# Side-chain replacements in a minibinder against toxin ParE1/3/4

## The starting interface

The design is a 77-residue minibinder against toxin ParE1/3/4 from Burkholderiales.

Target sequence: MAKKPILQRAKALEDIDESLGYYLQNASPRIAHAFIDALEKAYAHIGKHPLSGSLRYAYELNMPDLRTWPLKRFPHLIFYIETAEHIEIWRVLHQQRDIPSWMHSTT

Starting binder: HLTEEEERAREARENAVVVEGLEKRVPRFLLTSEDEGGKRRARERFRELQAAVRAGDRERFKRVFRKLIGVMFLRRQ

Predicted starting complex, target first:
């Protein structure tokens, strides 16, 4: 069963680089490497099971196909959309720092 | 309770472990990437990373690590 290709959008790349810098500055290269490893594993899962991500934020953001998948052992969510040909990674956000608590509720 | 010297030694060991992990990731990138410029930069950054570990240069290691990950993982494809 073929895995859909992952395409990282510019803002997602910025998000990841910011988190990478944060862990290098405030933790260690070992933790920063584990963060990248967690991302790669999450991307592999999303590529194989694109419909497994949560639609929790789709309504609030008016993006009906927007799904999220959590990083293992890190407090980040991957925001992605599946298209016919790709899986597009839109954001990689820290739940407590980058996502206001009011967005965890649906209307 | 760790002295500064003990803390530096611990960080050096941890950075060497990170390099060992990258010894699998870098060759995979070189075999699969179609970006020849990216491959050259990845080889160069990895050699610099190994040199930073040998020199015990923790700040250089962090800078080079971030650049290497940028080349290999932070790509629009």
């Amino acid at each position: 069963m073929a895995k859909k290709p992952i395409l990282q959008r510019a803002k997602a790349l910025e998000d990841i680089d910011e988190s990478l810098g944060y862990y290098l500055q405030n933790a260690s290269p070992r933790i920063a490497h584990a963060f990248i490893d967690a991302l790669e594993k999450a991307y592999a899962h999303i590529g194989k099971h694109p419909l497994s991500g949560s639609l929790r934020y789709a309504y609030e953001l008016n993006m009906p196909d927007l799904r999220t998948w959590p990083l293992k052992r890190f407090p980040h969510l991957i925001f992605y959309i599946e298209t016919a040909e790709h899986i597009e990674i839109w954001r990689v956000l820290h739940q407590q720092r980058d996502i206001p608590s009011w967005m965890h509720s649906t209307t | 309770h760790l002295t500064e010297e003990e803390e530096r030694a611990r960080e050096a060991r941890e950075n060497a472990v990170v390099v060992e992990g990258l010894e699998k990731r870098v060759p995979r990138f070189l075999l699969t990437s179609e970006d020849e410029g990216g491959k050259r930069r990845a080889r160069e950054r990895f050699r610099e990373l190994q040199a930073a570990v040998r020199a015990g240069d923790r700040e250089r290691f962090k800078r080079v690590f971030r650049k290497l990950i940028g080349v290999m993982f932070l790509r629009r494809q």

All structures are computed, and every outcome is a prediction drawn from them, not a measurement.

Binder helix 3 and the following loop lay Phe65, Ile69, Phe73 and Leu74 against a largely hydrophobic target surface that includes Leu13, Ile16, Leu20, Leu24 and Ile36. Binder Arg66 forms a salt bridge with target Asp17. On helix 1, Glu14 and Val18 meet target Arg30, while Arg25 pairs with target Asp37 and Glu40. Each variant is built on, and compared with, the current lead, initially this design.

## The hydrophobic face and its rim

Phe65Met + Phe73His + Leu74Val is predicted to be strongly deleterious. No reliable pose emerges. The original side chains cover the target from Leu13 to Tyr43, and smaller or more polar ones probably bury that surface less well.

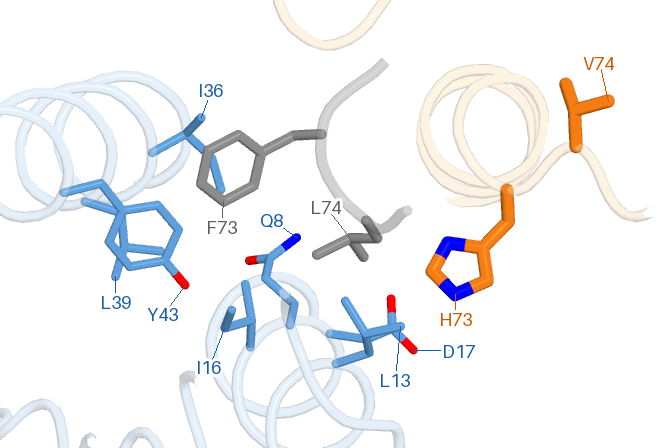
Phe73His and Leu74Val overlaid on the earlier pose near target Leu13, Ile16 and Ile36, with old side chains gray, new ones orange and target residues blue. Only one of the repeated predictions is pictured each time, with dashes for its possible hydrogen bonds; the text goes by what most predictions agree on, which may be fewer bonds.

Val18Ile + Phe61Trp + Phe73Leu comes out far behind in the prediction. Leu73 keeps target Ile36 and Glu40 but loses Ile16, Leu39, Tyr43 and the backbone hydrogen bond to Gln8, suggesting that it underfills the site. Ile18 and Trp61 also make reduced contact.

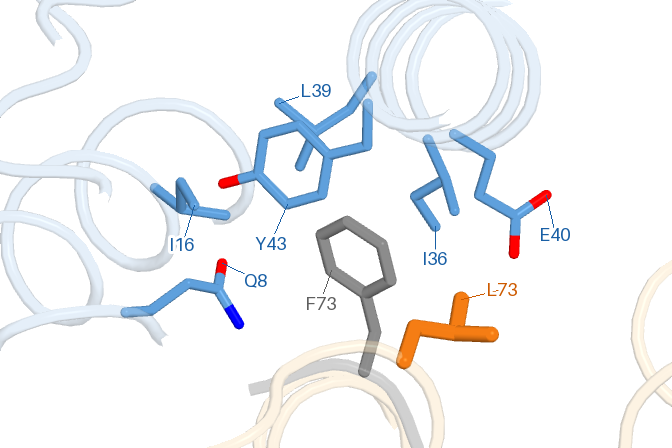
Phe73Leu with target Gln8, Ile16, Ile36, Leu39, Glu40 and Tyr43.

Glu14Trp + Gly21Tyr is a much poorer predicted binder. Both rings find partners, target Arg30 and His33 respectively, but binder Val18 loses target Pro29 and Arg30. The added bulk may hold helix 1 away, and an acid beside the arginine is gone.

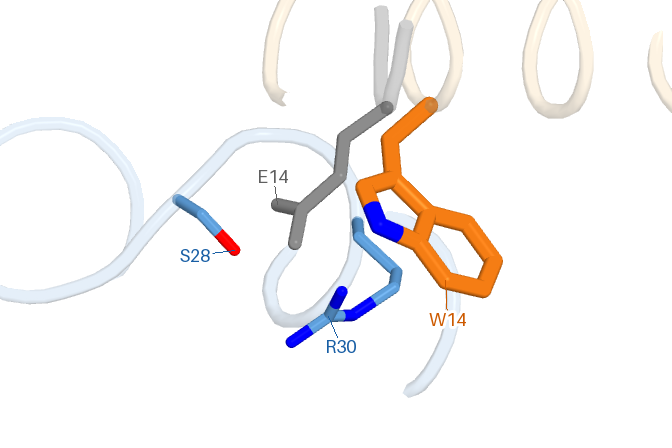
Glu14Trp beside target Ser28 and Arg30.

Ile69Val + Arg75Asn is predicted to be neutral and is not kept. Valine, also β-branched, still reaches target Leu20 and Ile36. Position 75 loses its backbone hydrogen bond to target Gln8, while binder Arg76 gains a possibly compensating salt bridge to target Asp17.

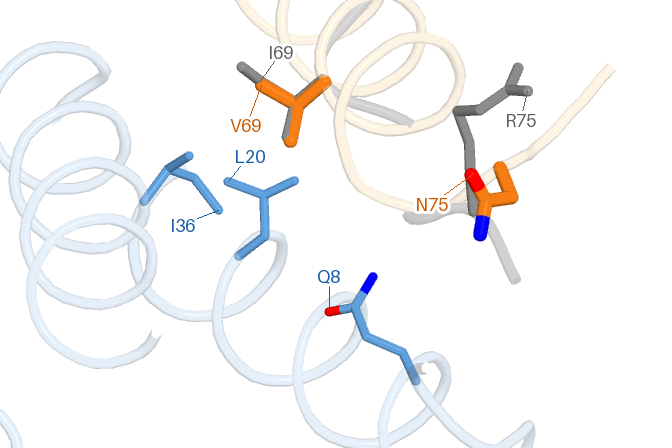
Ile69Val and Arg75Asn with target Gln8, Leu20 and Ile36.

## Helix 1 and the charged contacts

Val17Glu + Leu31Ala is predicted to be beneficial and becomes the current lead. Neither position had a stable target contact, and binder Glu17 now only grazes target Arg30. Charge complementarity may help, but the contacts do not clearly explain the gain.

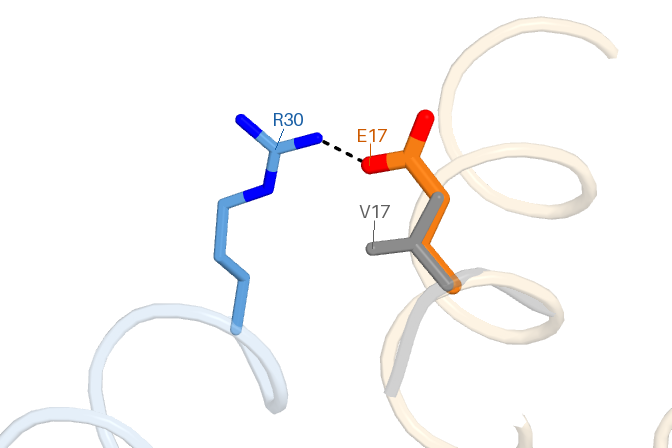
Val17Glu near target Arg30.

Glu14Arg + Leu22Glu falls far behind in the prediction. Both original residues touch the target only lightly, yet the variant has no dependable pose. Repulsion between binder Arg14 and target Arg30 is plausible, as is a cost for placing a charge at 22, near target His33.

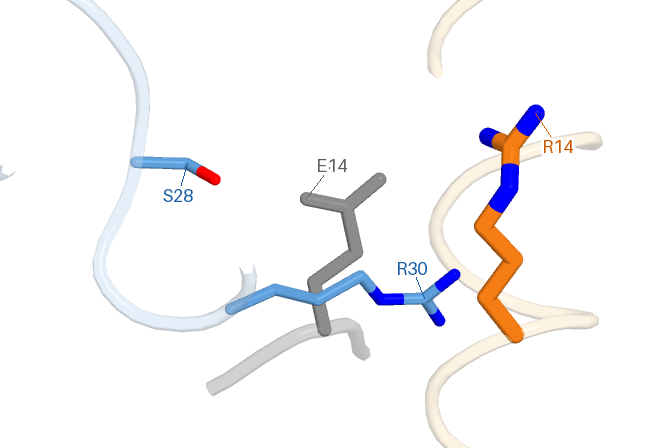
Glu14Arg overlaid on the earlier pose beside target Ser28 and Arg30.

Arg25Ser + Phe73Met comes out level in the prediction, leaving the lead unchanged. Serine gives up the bonds to target His33, Asp37 and Glu40, so these appear dispensable here. Long, flexible methionine retains the phenylalanine's contacts except target Ile16.

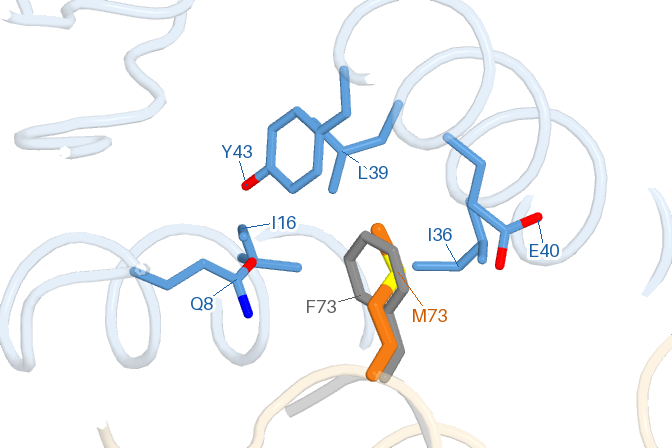
Phe73Met with target Gln8, Ile16, Ile36, Leu39, Glu40 and Tyr43.

Glu14Ala + Arg66Ile is predicted to be highly deleterious. Isoleucine still meets target Leu20 and Leu24 but cannot form the salt bridge or the hydrogen bond to the backbone of target Asp17. Binder Ile69 also loses target Leu20. Position 14 has only slight contact before and after, making Arg66 the likelier loss.

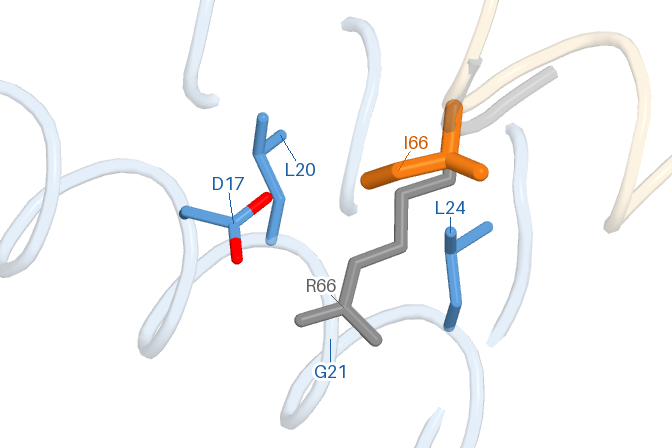
Arg66Ile with target Asp17, Leu20, Gly21 and Leu24.

## Along helix 3

Ile69Phe + Leu74Ile + Arg76His is a far poorer predicted binder. Phe69 trades target Leu20 for His33, Ile74 keeps Leu13 but loses Ile16 and Asp17, and His76 makes no lasting contact. Positions 69 and 74 stay hydrophobic, so shape seems to matter as well as polarity.

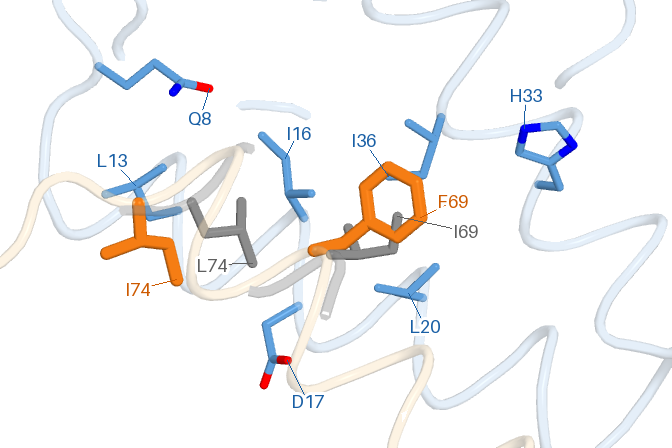
Leu74Ile and Ile69Phe with target Leu13, Ile16, Asp17, Leu20, His33 and Ile36.

Glu14Ser + Phe61Met comes out far behind in the prediction. Met61 still rests on target Pro29, Ser14 loses a faint contact with target Arg30, and binder Val18 leaves target His33. These modest shifts do not account for so large a drop.

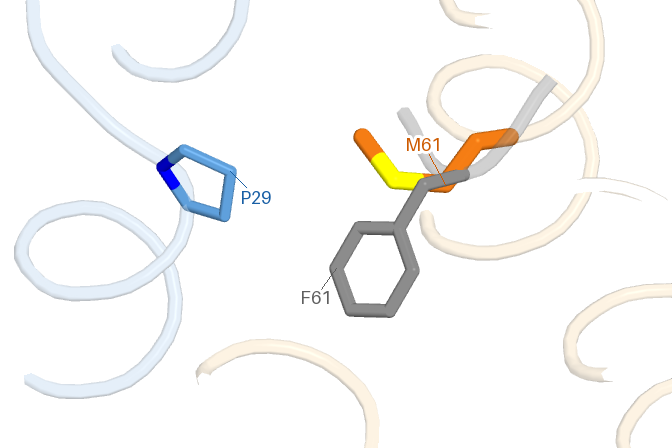
Phe61Met against target Pro29.

Phe65Tyr + Gly70Arg + Met72Ile is a better predicted binder and takes over as the current lead. Tyr65 keeps target Leu24, exchanges Ala32 for Leu20 and adds a hydrogen bond to His33. Arg70 joins Arg66 in pairing with target Asp17, where glycine made no stable contact. Ile72, like the methionine, has no steady target partner. The new polar bonds plausibly outweigh the loss of binder Arg25's hydrogen bond to target His33 and Val18's contact with target Arg30, though no replacement is tested alone.

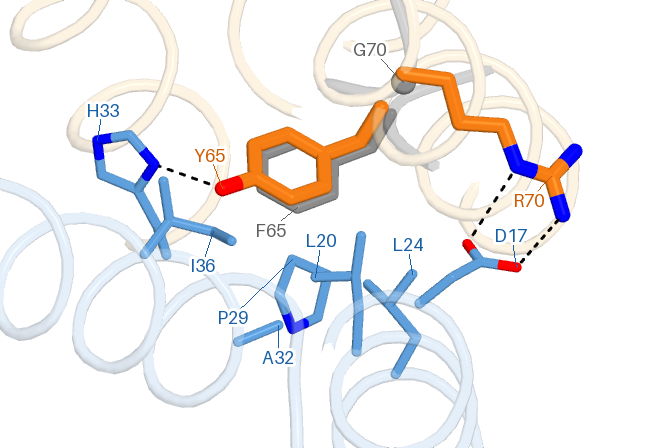
Phe65Tyr and Gly70Arg with target Asp17, Leu20, Leu24 and His33.

Phe61Leu + Arg66Lys + Ile69Leu is predicted to be strongly deleterious. Both leucines retain their predecessors' partners. Lys66 preserves the salt bridge to target Asp17 but loses the hydrogen bond to its backbone and the contact with target Leu20. Arginine's broad guanidinium group may therefore supply more than charge.

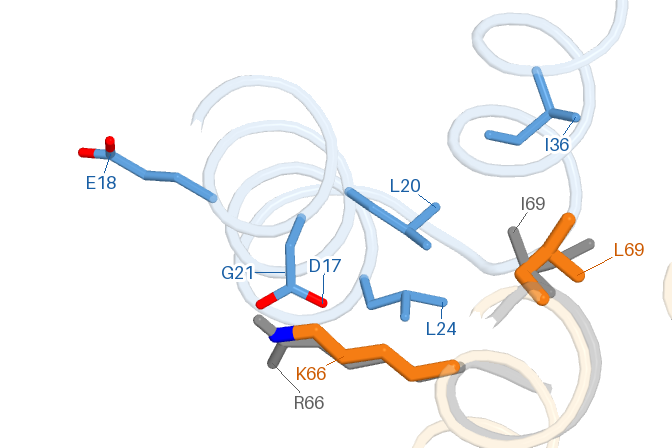
Arg66Lys and Ile69Leu with target Asp17, Leu20, Leu24 and Ile36.

Tyr65His + Arg70Ile is a much poorer predicted binder. The model cannot place it with confidence. Isoleucine cannot pair with target Asp17, and the smaller, more polar histidine probably covers target Leu20 and Leu24 less well.

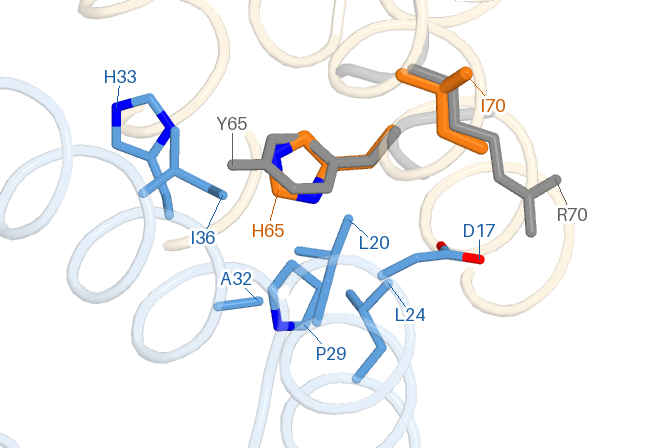
Tyr65His and Arg70Ile overlaid on the earlier pose near target Asp17, Leu20, Leu24 and His33.

Glu14Asp + Tyr65Ser + Arg75Phe comes out behind in the prediction. Asp14 keeps the salt bridge that Glu14 forms with target Arg30 in the current lead, and Phe75 settles against target Leu13. Ser65 still hydrogen-bonds to target His33 but loses Leu20 and Leu24, suggesting that a hydroxyl cannot stand in for the ring.

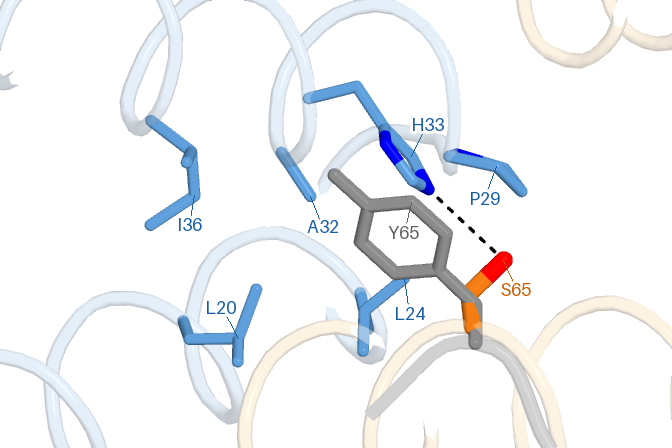
Tyr65Ser with target Leu20, Leu24 and His33.

## The two ends of the interface

Glu11Pro + Glu14Asp + Phe73Met is predicted to be deleterious. Asp14 again holds target Arg30, while Met73 now misses target Tyr43 as well as Ile16. Pro11 loses a light contact with target Pro29 and may distort helix 1. Since Met73 appeared earlier in a neutral variant, it need not be the cause.

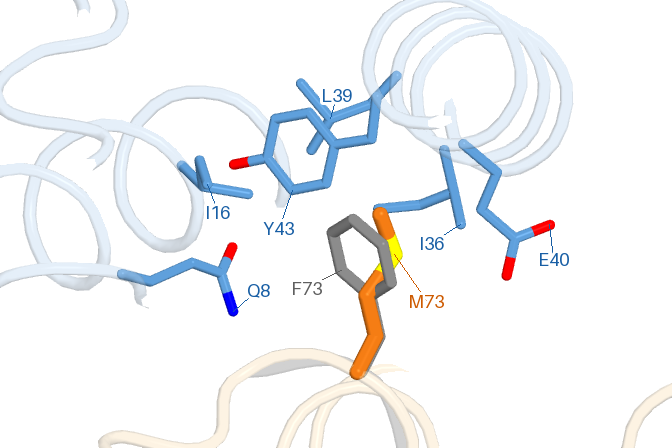
Phe73Met with target Ile16, Ile36, Leu39, Glu40 and Tyr43.

Glu11Phe + Glu14Phe + Phe73Glu falls far behind in the prediction. It yields no credible pose. Phe14 cannot form the salt bridge with target Arg30, and a carboxylate at 73 would face hydrophobic target residues and Glu40, probably incurring both desolvation and repulsion.

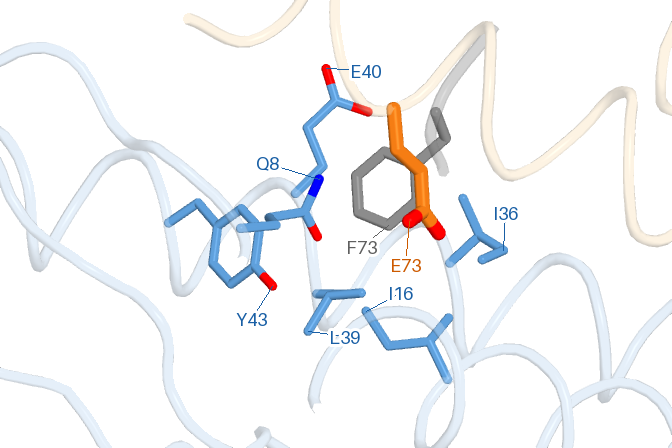
Phe73Glu overlaid on the earlier pose near target Ile16, Ile36, Leu39, Glu40 and Tyr43.

Glu14Pro + Leu74Phe is a poorer predicted binder. Phe74 retains target Leu13, Ile16 and Asp17, and binder Lys62 and Arg75 gain hydrogen bonds to the target backbone. Pro14 seems the likelier liability, since it loses the salt bridge to target Arg30 and suits a helix poorly.

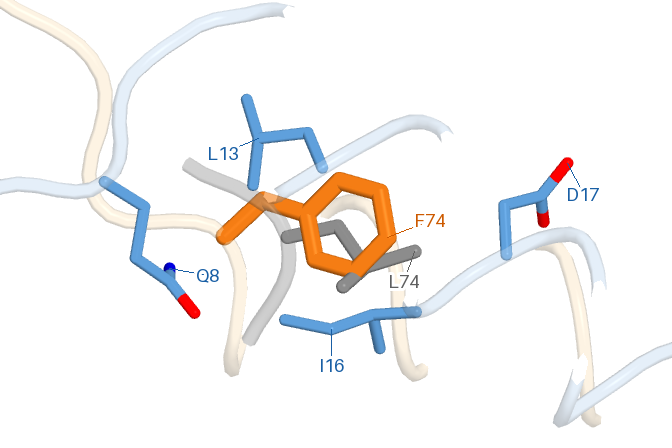
Leu74Phe with target Gln8, Leu13, Ile16 and Asp17.

Phe61Trp + Arg66Glu + Leu74Thr is predicted to be severely deleterious. Trp61 stays on target Pro29, but Glu66 keeps only Leu24 and probably repels target Asp17. Thr74 reaches only target Leu13, and binder Phe73 also loses target Ile16.

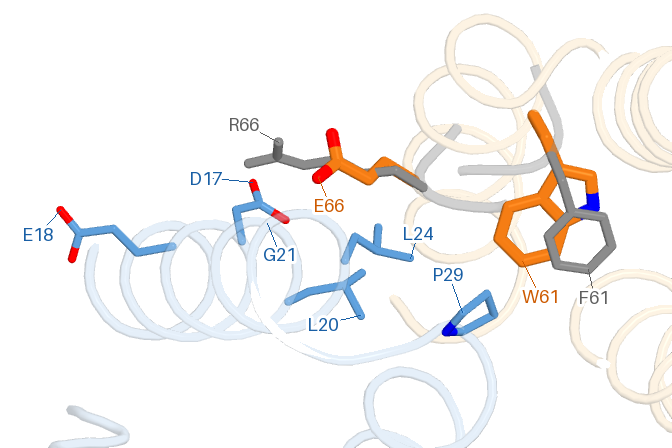
Arg66Glu and Phe61Trp with target Asp17, Leu20, Leu24 and Pro29.

Phe61Met + Ile69Gln + Leu74Lys comes out behind in the prediction. Met61 and Gln69 keep the same partners, although a polar amide likely suits target Leu20 and Ile36 poorly. Lys74 only brushes target Gln8 and Leu13, giving up leucine's cover of Ile16 and Asp17.

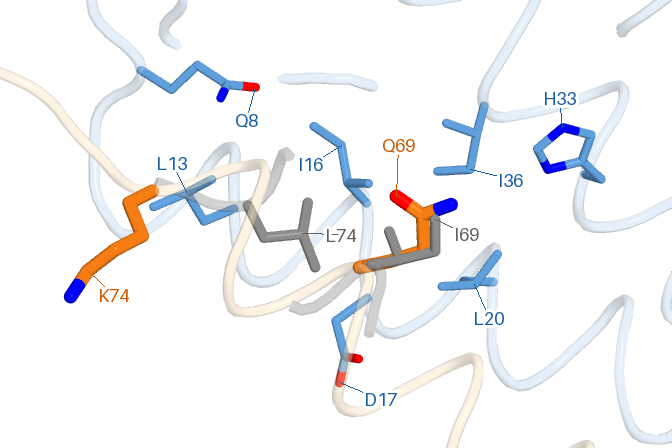
Leu74Lys and Ile69Gln with target Gln8, Leu13, Ile16, Asp17, Leu20 and Ile36.

## The final complex and the target's preferences

The best design carries Val17Glu + Leu31Ala + Phe65Tyr + Gly70Arg + Met72Ile. It is a better predicted binder than the start, with a confidently modelled interface.

Final binder: HLTEEEERAREARENAEVVEGLEKRVPRFLATSEDEGGKRRARERFRELQAAVRAGDRERFKRVYRKLIRVIFLRRQ

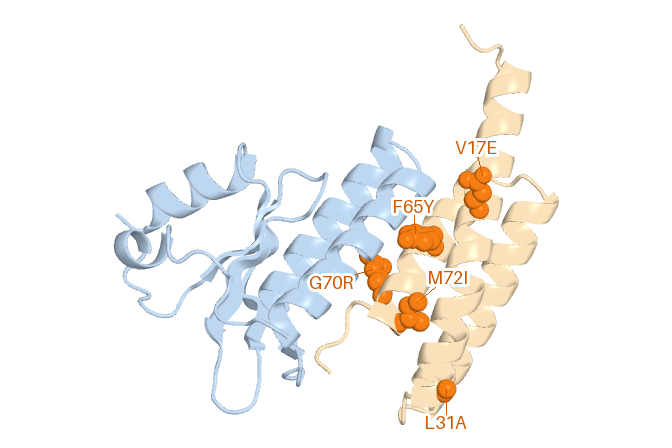
The final complex, with the target pale blue, the binder pale orange and side chains that differ from the start as orange spheres.

The predictions favor a hydrophobic strip bordered by complementary charges, although every variant combines replacements and individual roles remain inferred. Binder helix 3 and its loop carry most of the interface. They do best with tyrosine at 65 against target Leu20, Leu24 and His33, isoleucine or valine at 69, phenylalanine (or possibly methionine) at 73 between target Ile36 and Tyr43, and leucine at 74 over target Leu13 and Ile16. Arginines at 66 and 70 suit target Asp17. At the rim, the predictions favor keeping Glu14 beside target Arg30 and Phe61 on target Pro29, while binder Arg25 appears more negotiable.

They disfavor polar or charged side chains at 69, 73 and 74, a small side chain at 65, and exchanging Arg66 even for lysine. Like charges facing target Asp17 or Arg30, and prolines or bulky rings on the contact face of helix 1, also appear best avoided.